Interviewer: What surface does the nanobody cover on this bacterial CPCC family cysteine-rich protein?

The target sequence is MIQSSSVCCPCCGHRTLRERGAFEICPVCFWQDDGQDEHNAAESLGGPNEISLSEGRSNYKLFGASRRQDLTHVRLPRPDERVGDA

The starting nanobody is QVQLQESGGGLVQPGGSLRLSCAASGSISSFSRLGWYRQDPGKGRELVALIYNDDGTIYAGSVKGRFTISRDNAKNTVYLEMSSLKPEDTAVYYCNAVSISETLDVDQFWGQGTQVTVSS

Predicted complex (target, then binder):
């Protein structure tokens, strides 16, 4: 079992997940990792996020969460969650 | 500290109905989101339905109009009422709960699953 976060969230890029594709929810952007990555980022897969990964990424850059309804659920990344240039 | 226990699965004929229950060891009114997922052996887990604190719901397209998620806060129980069941609904169904702490950390809880089998 991974004891701490060691994998980057595909939406915000911060190191907030233990493993990819396990439906973990990033506390920084509130993206639920259903396994989307670069090869299907433009598609809405009908999963728990309702929007595509590309939309979630754009939303995070614009207002700090994967979706507007999640703004009250997110927080800034902790120092150990930040990746250098990301 | 929260435990989720699913029940209500079983063998049913196509066109039949089942009601799944998910009993929580704590108050479900404190969760920001509750839901049901399902998984076939050897395949990925997929969303079935979600219910939020404001009773907003999301359903997978394959189950819309046939499945209904609901909750009873007094019984600390989440339900999935399934009707018009099809063989492709055969899967292990997992209950899921999400809470958000005062420090905005996300806690996610999963049940152990209950088997639903739809066959003649």
């Amino acid at each position: 079992m991974i004891q701490s976060s060691s994998v980057c969230c595909p939406c915000c890029g911060h190191r907030t997940l233990r493993e990819r594709g396990a439906f973990e929810i990033c506390p920084v952007c509130f993206w639920q990792d259903d396994g989307q990555d670069e090869h299907n980022a433009a598609e809405s897969l009908g999963g728990p996020n309702e929007i595509s990964l590309s939309e979630g990424r754009s939303n995070y850059k614009l207002f700090g969460a994967s979706r507007r309804q999640d703004l009250t659920h997110v927080r800034l990344p902790r120092p150990d969650e930040r990746v250098g240039d990301a | 500290q929260v435990q989720l226990q699913e029940s209500g699965g079983g063998l049913v004929q196509p066109g039949g109905s089942l009601r799944l229950s998910c009993a929580a060891s704590g108050s479900i009114s404190s969760f920001s989101r509750l839901g049901w997922y399902r998984q076939d052996p050897g395949k990925g887990r997929e969303l079935v339905a979600l219910i939020y604190n404001d009773d907003g719901t999301i359903y997978a397209g394959s189950v819309k109009g046939r499945f209904t998620i609901s909750r009873d806060n007094a019984k600390n129980t989440v339900y999935l009422e399934m009707s018009s069941l099809k063989p492709e609904d055969t899967a292990v169904y997992y209950c899921n709960a999400v809470s958000i702490s005062e420090t905005l950390d996300v806690d996610q809880f999963w049940g152990q699953g209950t088997q639903v089998t739809v066959s003649s």

Designer: It covers a patch of strands, loops and a little helix. The target offers hydrophobic Phe23, Ile25, Pro27 and Phe30, a loop around Pro48, and a stretch bearing His73, Arg75 and Arg78. Numbering is sequential along each chain, not an antibody scheme. All structures and binding outcomes here are computed, not measured.

Interviewer: Is I58H+I100S+D105E+V106S bad news for predicted binding?

Designer: The binder's Ile58 rests on the target's Glu50, Ile100 on Phe30 and His73, and Val106 on Ile25, Pro27 and Phe30, while Asp105 forms salt bridges with Arg75 and Arg78. Yes, it is predicted to be very bad news. No reliable pose emerges, perhaps because the serines remove hydrophobic cover.

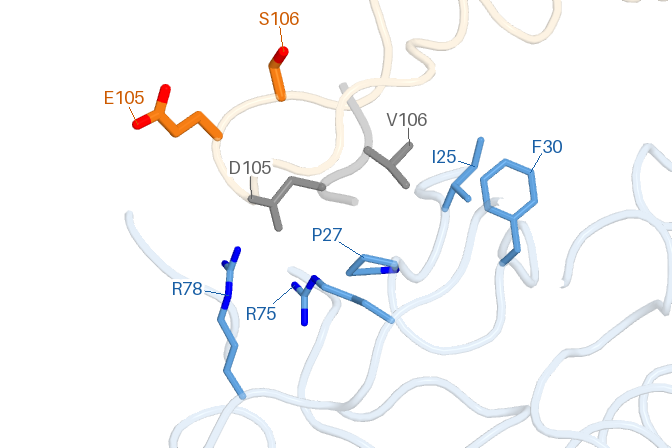
D105E and V106S, overlaid on the earlier pose near target Ile25, Phe30, Arg75 and Arg78, with old side chains gray, new ones orange and target residues blue. These views use one predicted model apiece and draw its polar contacts as dashes; a bond that most other predictions lack is treated as absent in the text.

Interviewer: Is L104M+D105R predicted to bind more tightly or more loosely than the starting design?

Designer: Besides Asp105, this replaces the binder's Leu104, which lies against the target's Arg75 and hydrogen-bonds to it through the backbone. The prediction is much looser binding, with no settled pose. An arginine facing two target arginines is a plausible cause.

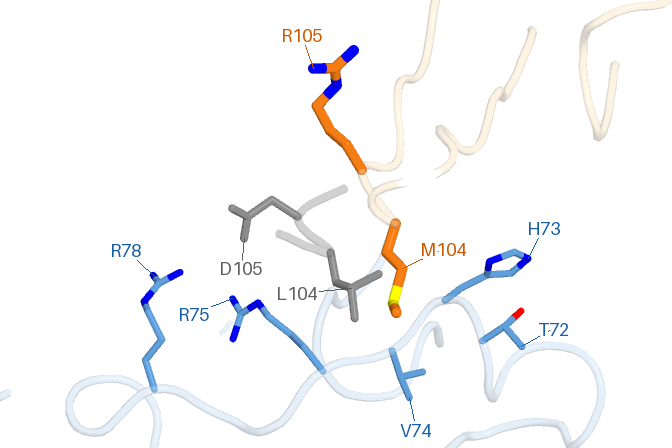
L104M and D105R beside target His73, Arg75 and Arg78.

Interviewer: Is L50I+Y52I+I100G+L104V expected to bind more tightly?

Designer: In CDR2, the binder's Leu50 sits on the target's Pro48, and Tyr52 grazes Pro48 and Arg67. The other two changes shorten CDR3 side chains touching Phe30, His73 and Arg75. No, predicted binding is far weaker and the placement uncertain. Lost packing may explain it.

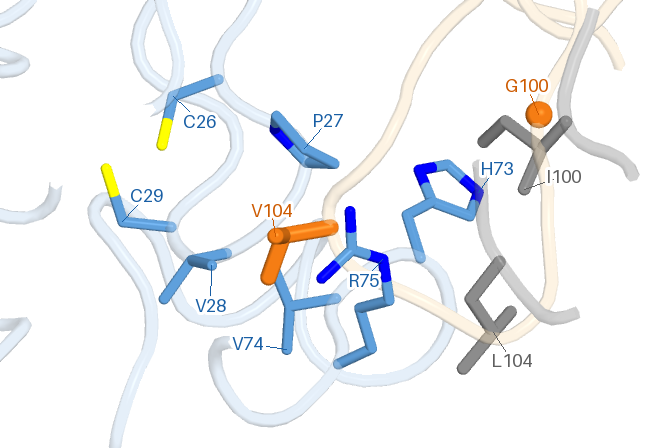
L104V and I100G, overlaid on the earlier pose near target Pro27, His73 and Arg75.

Interviewer: Before I order R33L+I58G+I100F+D105W, does it hurt modelled binding?

Designer: Arg33 in CDR1 hydrogen-bonds to the target's Gln32, and the others touch Glu50, Phe30, His73 and the arginine pair. Yes, modelled binding suffers badly, without a dependable pose. Leucine cannot make that hydrogen bond, nor tryptophan the salt bridges, but the effects cannot be separated.

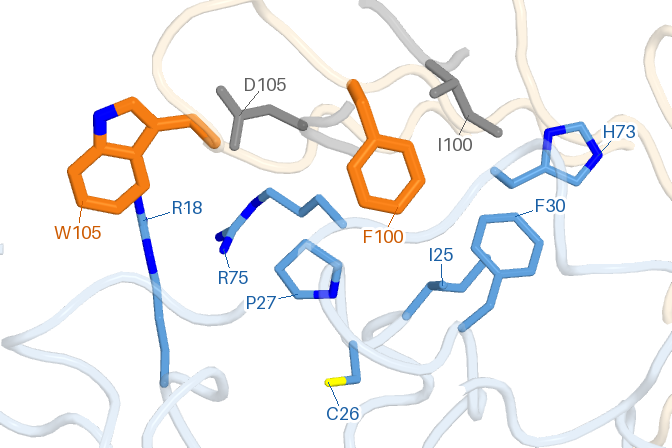
I100F and D105W near target Phe30, His73 and Arg75.

Interviewer: Plainly, is L50Q+I58K+V98L+V106R bad news?

Designer: The binder's Val98 touches the target's Ile25, which Val106 also covers, while Leu50 and Ile58 meet Pro48 and Glu50. Yes, predicted binding falls steeply, and no convincing complex forms. A long, charged arginine probably fits Val106's hydrophobic site poorly.

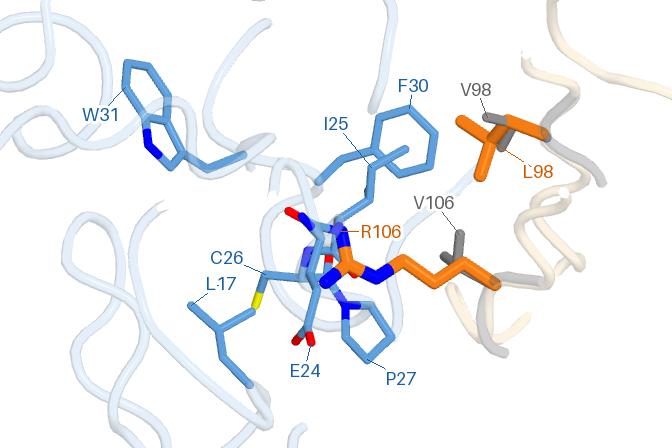
V106R and V98L, overlaid on the earlier pose near target Ile25, Pro27 and Phe30.

Interviewer: Is I58Q alone bad news for computed binding?

Designer: Ile58, in CDR2, only leans on the target's Glu50. No, the prediction is good news, and this becomes the best design so far. Glutamine keeps that contact and adds a hydrogen bond to the backbone of the target's Gly47, which likely explains the gain. It comes despite the binder's Arg33 now lying near the target's like-charged Arg67.

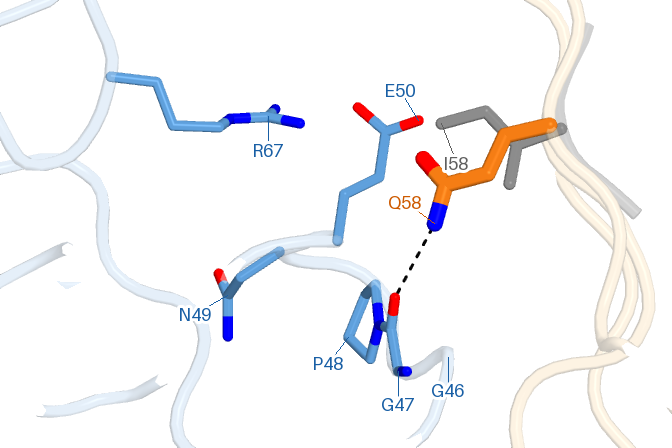
I58Q beside target Gly47, Pro48 and Glu50.

Interviewer: With I58Q carried forward, is V106S predicted to bind more tightly or more loosely?

Designer: Val106 nestles among the target's Ile25, Pro27 and Phe30. The variant is expected to bind far more loosely, with no trustworthy pose. This change alone is enough, presumably because small, polar serine leaves that hydrophobic cluster poorly covered.

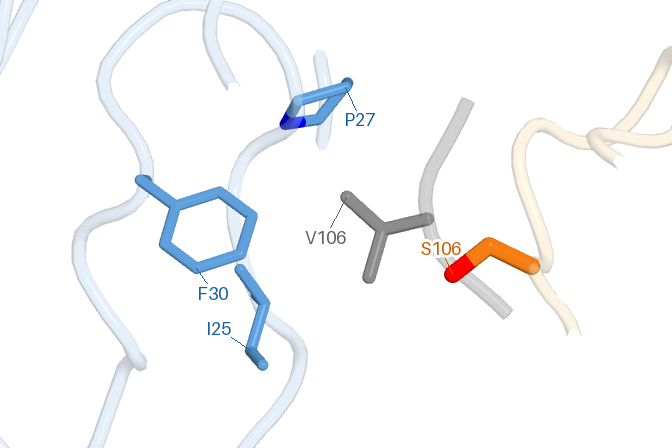
V106S against target Ile25, Pro27 and Phe30.

Interviewer: Is S32I+L50K+V98I+I100T expected to bind more tightly than the best design so far?

Designer: The binder's Ser32 just brushes the target's His73. Leu50 covers Pro48, Val98 covers Ile25, and Ile100 covers Phe30 and His73. No, predicted binding is essentially unchanged, so these changes are not kept.

Ile32 reaches Phe30 and His73, Thr100 retains only Phe30, and Ile98 still meets Ile25. Lys50 hydrogen-bonds to Pro48's backbone but approaches positive Arg67, to which the binder's Tyr52 gains a hydrogen bond. Gains and losses may cancel.

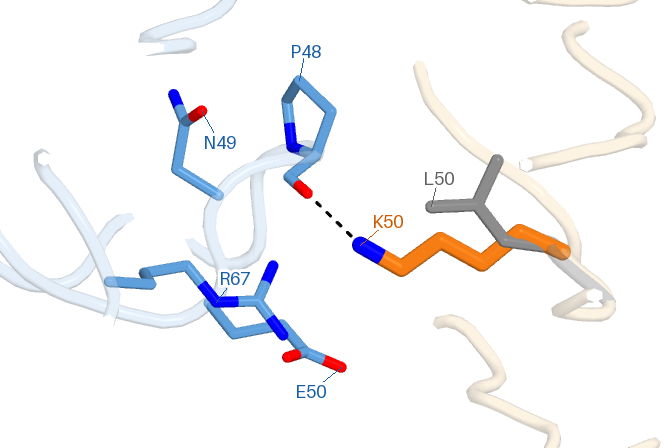
L50K near target Pro48, Glu50 and Arg67.

Interviewer: Before I order Y52F+Q108S, is it predicted to hurt binding?

Designer: Tyr52 skims the target's Pro48, Arg67 and Gln69. Gln108, in CDR3, hydrogen-bonds to the target's Gln32 and Phe23's backbone. Yes, computed binding suffers heavily and the pose is unresolved. Serine may be too short to reach those partners, though the lost tyrosine hydroxyl could also matter.

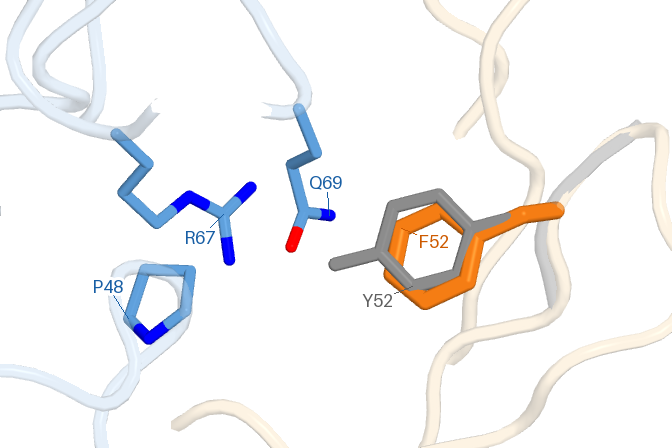
Y52F, overlaid on the earlier pose near target Pro48, Arg67 and Gln69.

Interviewer: Frankly, is D105Y+Q108N bad news?

Designer: Asp105 holds the target's Arg75 and Arg78, and Gln108 holds Phe23 and Gln32. Yes, predicted binding drops sharply, leaving no clear pose. Losing the charge and shortening the amide could each weaken CDR3's grip.

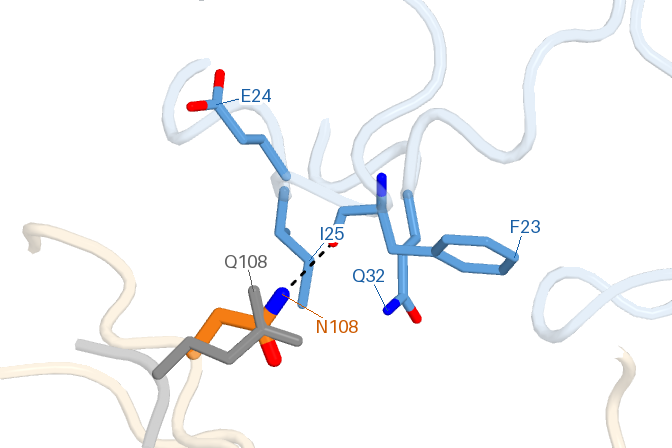
Q108N near target Phe23, Ile25 and Gln32.

Interviewer: Is V98T+D105G bad news for modelled binding?

Designer: These replace the valine on the target's Ile25 and the aspartate by its arginines. Yes, very bad news in the prediction, with no reliable placement. Threonine brings a hydroxyl to a hydrophobic contact and glycine forfeits the salt bridges, so either could be responsible.

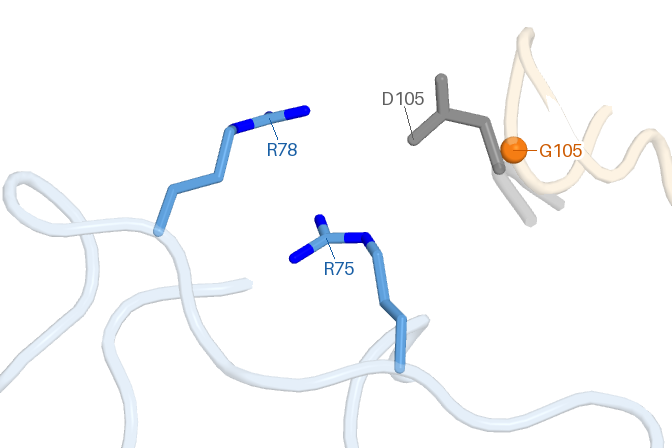
D105G beside target Arg75 and Arg78.

Interviewer: Is S32Y+L104F predicted to bind more tightly or more loosely?

Designer: Ser32 hardly reaches the target's His73, and Leu104 rests on Arg75. More tightly, by prediction, making this the best design so far. Tyr32 lies against the target's Phe30 and His73 and hydrogen-bonds to Asp70, while Phe104 touches both His73 and Arg75. The binder's Arg33 also loses its close approach to Arg67. Fuller coverage around His73 probably helps, though neither change can take sole credit.

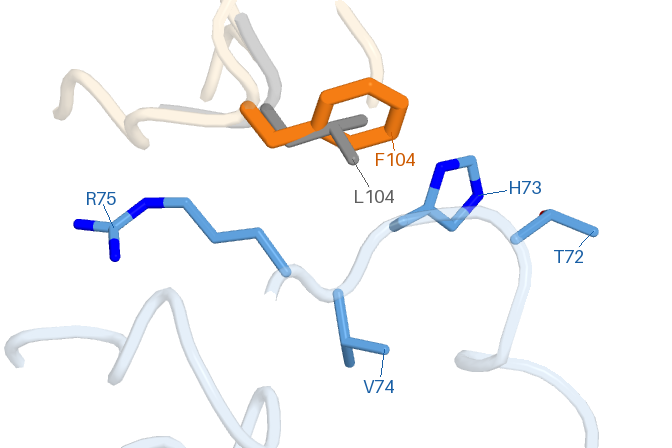
L104F beside target His73 and Arg75.

Interviewer: Keeping those, does adding S30N tighten computed binding?

Designer: Ser30, in CDR1, has no lasting contact with the target. No, predicted binding stays about the same, and the change is set aside. Asparagine makes no lasting contact either.

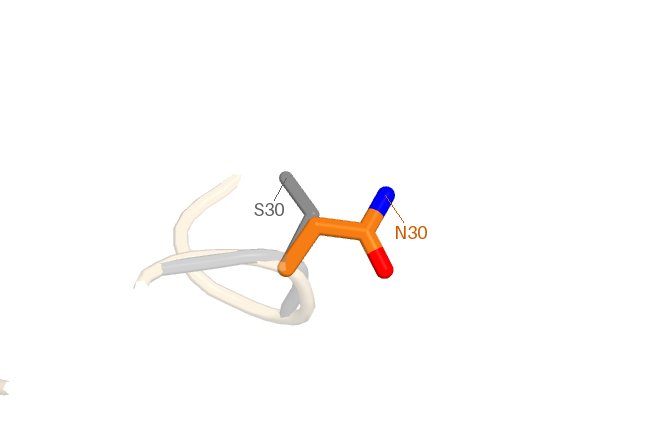
S30N, with no target residue close enough to draw.

Interviewer: Before I order V98A+F104L, is it expected to hurt binding?

Designer: Val98 meets the target's Ile25, and Phe104 meets His73 and Arg75. Yes, modelled binding suffers greatly, with no firm pose. Earlier designs dock with Leu104, so I suspect alanine leaves a gap over Ile25, though it is not tested alone.

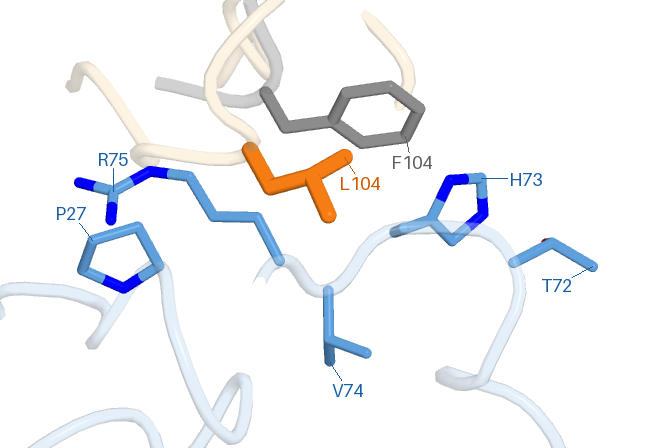
F104L, overlaid on the earlier pose near target His73 and Arg75.

Interviewer: Plainly, is S30N+F31L+F104L+Q108M bad news?

Designer: The binder's Ser30 and Phe31 make no persistent target contact. Phe104 touches His73 and Arg75, and Gln108 hydrogen-bonds to the target's Phe23 and Gln32. No, predicted binding rises, giving a new best design so far.

Met108 trades those hydrogen bonds for packing on Phe23 and Ile25, which plausibly suits this hydrophobic strand. Leu104 gives up His73 but makes a backbone hydrogen bond to Arg75. The binder's Thr103 gains one to Arg78, and Tyr52 hydrogen-bonds to Arg67, although Arg33 is again near that arginine. Asn30 and Leu31 still lack steady contacts, and no single change is proven responsible.

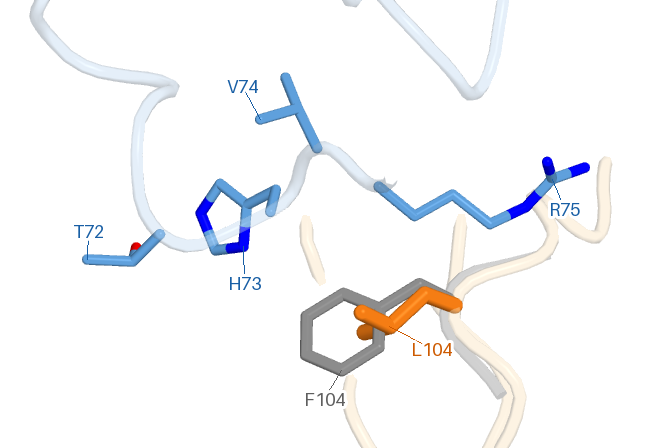
F104L beside target Thr72, His73, Val74 and Arg75.

Interviewer: On that design, is L50F+D105Y bad news for predicted binding?

Designer: Leu50 covers the target's Pro48, and Asp105 pairs with Arg75 and Arg78. Yes, it is predicted to be far worse. Phe50 still meets Pro48 and Leu104 picks up His73, but Tyr105 finds no stable partner. The binder's Leu47 loses Pro48, and Tyr52 loses its bond to Arg67. The missing salt bridges are a likely cause, and the bulkier ring may disturb its neighbors.

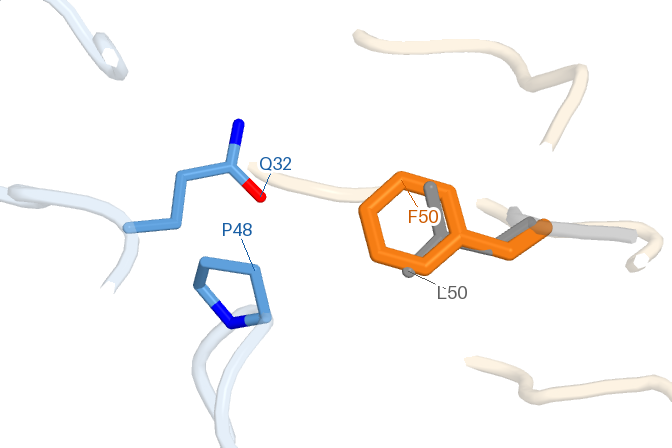
L50F near target Gln32 and Pro48.

Interviewer: Is Y32R+D105E expected to bind more tightly or more loosely?

Designer: Tyr32 lies on the target's Phe30, Asp70 and His73 and hydrogen-bonds to Asp70, while Asp105 bridges the arginines. Much more loosely, the prediction says, with no credible pose. Arginine sacrifices the aromatic ring, and glutamate keeps the charge but may place it badly.

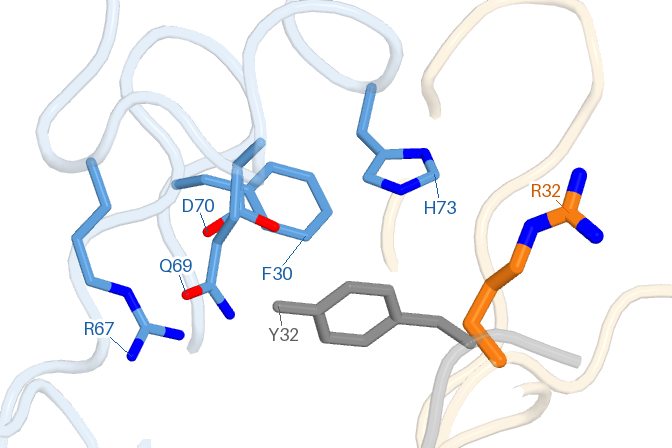
Y32R, overlaid on the earlier pose near target Phe30, Asp70 and His73.

Interviewer: Which design comes out best overall?

Designer: The one carrying S30N+F31L+S32Y+I58Q+Q108M. It has a confidently modelled interface and is predicted to bind far better than the start.

Its sequence is QVQLQESGGGLVQPGGSLRLSCAASGSISNLYRLGWYRQDPGKGRELVALIYNDDGTQYAGSVKGRFTISRDNAKNTVYLEMSSLKPEDTAVYYCNAVSISETLDVDMFWGQGTQVTVSS

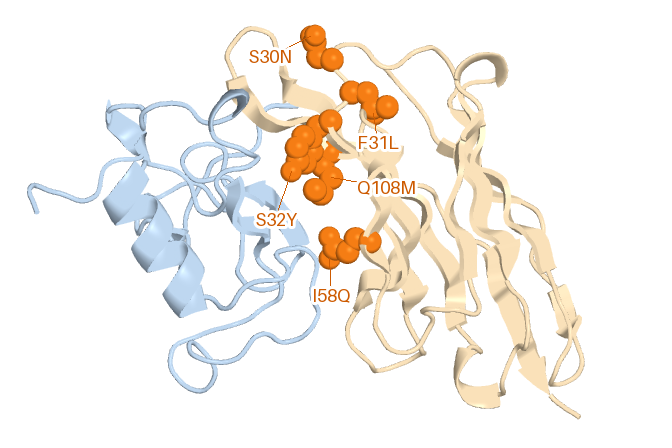
The final complex, with the target pale blue, the binder pale orange and side chains differing from the start as orange spheres.

Interviewer: So what does this target want from a binder?

Designer: The predictions favor hydrophobic cover over its Phe23, Ile25, Pro27 and Phe30, supplied by the binder's Val98, Ile100, Val106 and Met108, with framework Tyr37 and Arg45 on Phe23. They favor Asp105 facing the target's Arg75 and Arg78, with leucine or phenylalanine at 104. Around the edges, they favor Tyr32 by the target's Asp70 and His73, Gln58 bonding to the backbone at Gly47 and Pro48, and Leu50 on Pro48. The binder's Arg33 and Tyr37 supply hydrogen bonds to the target's Gln32.

The predictions argue most directly against serine at binder position 106. Every variant replacing Asp105, even with glutamate, also fares far worse, though always alongside other changes. With that same caveat, they disfavor alanine or threonine at 98 and short polar side chains at 108.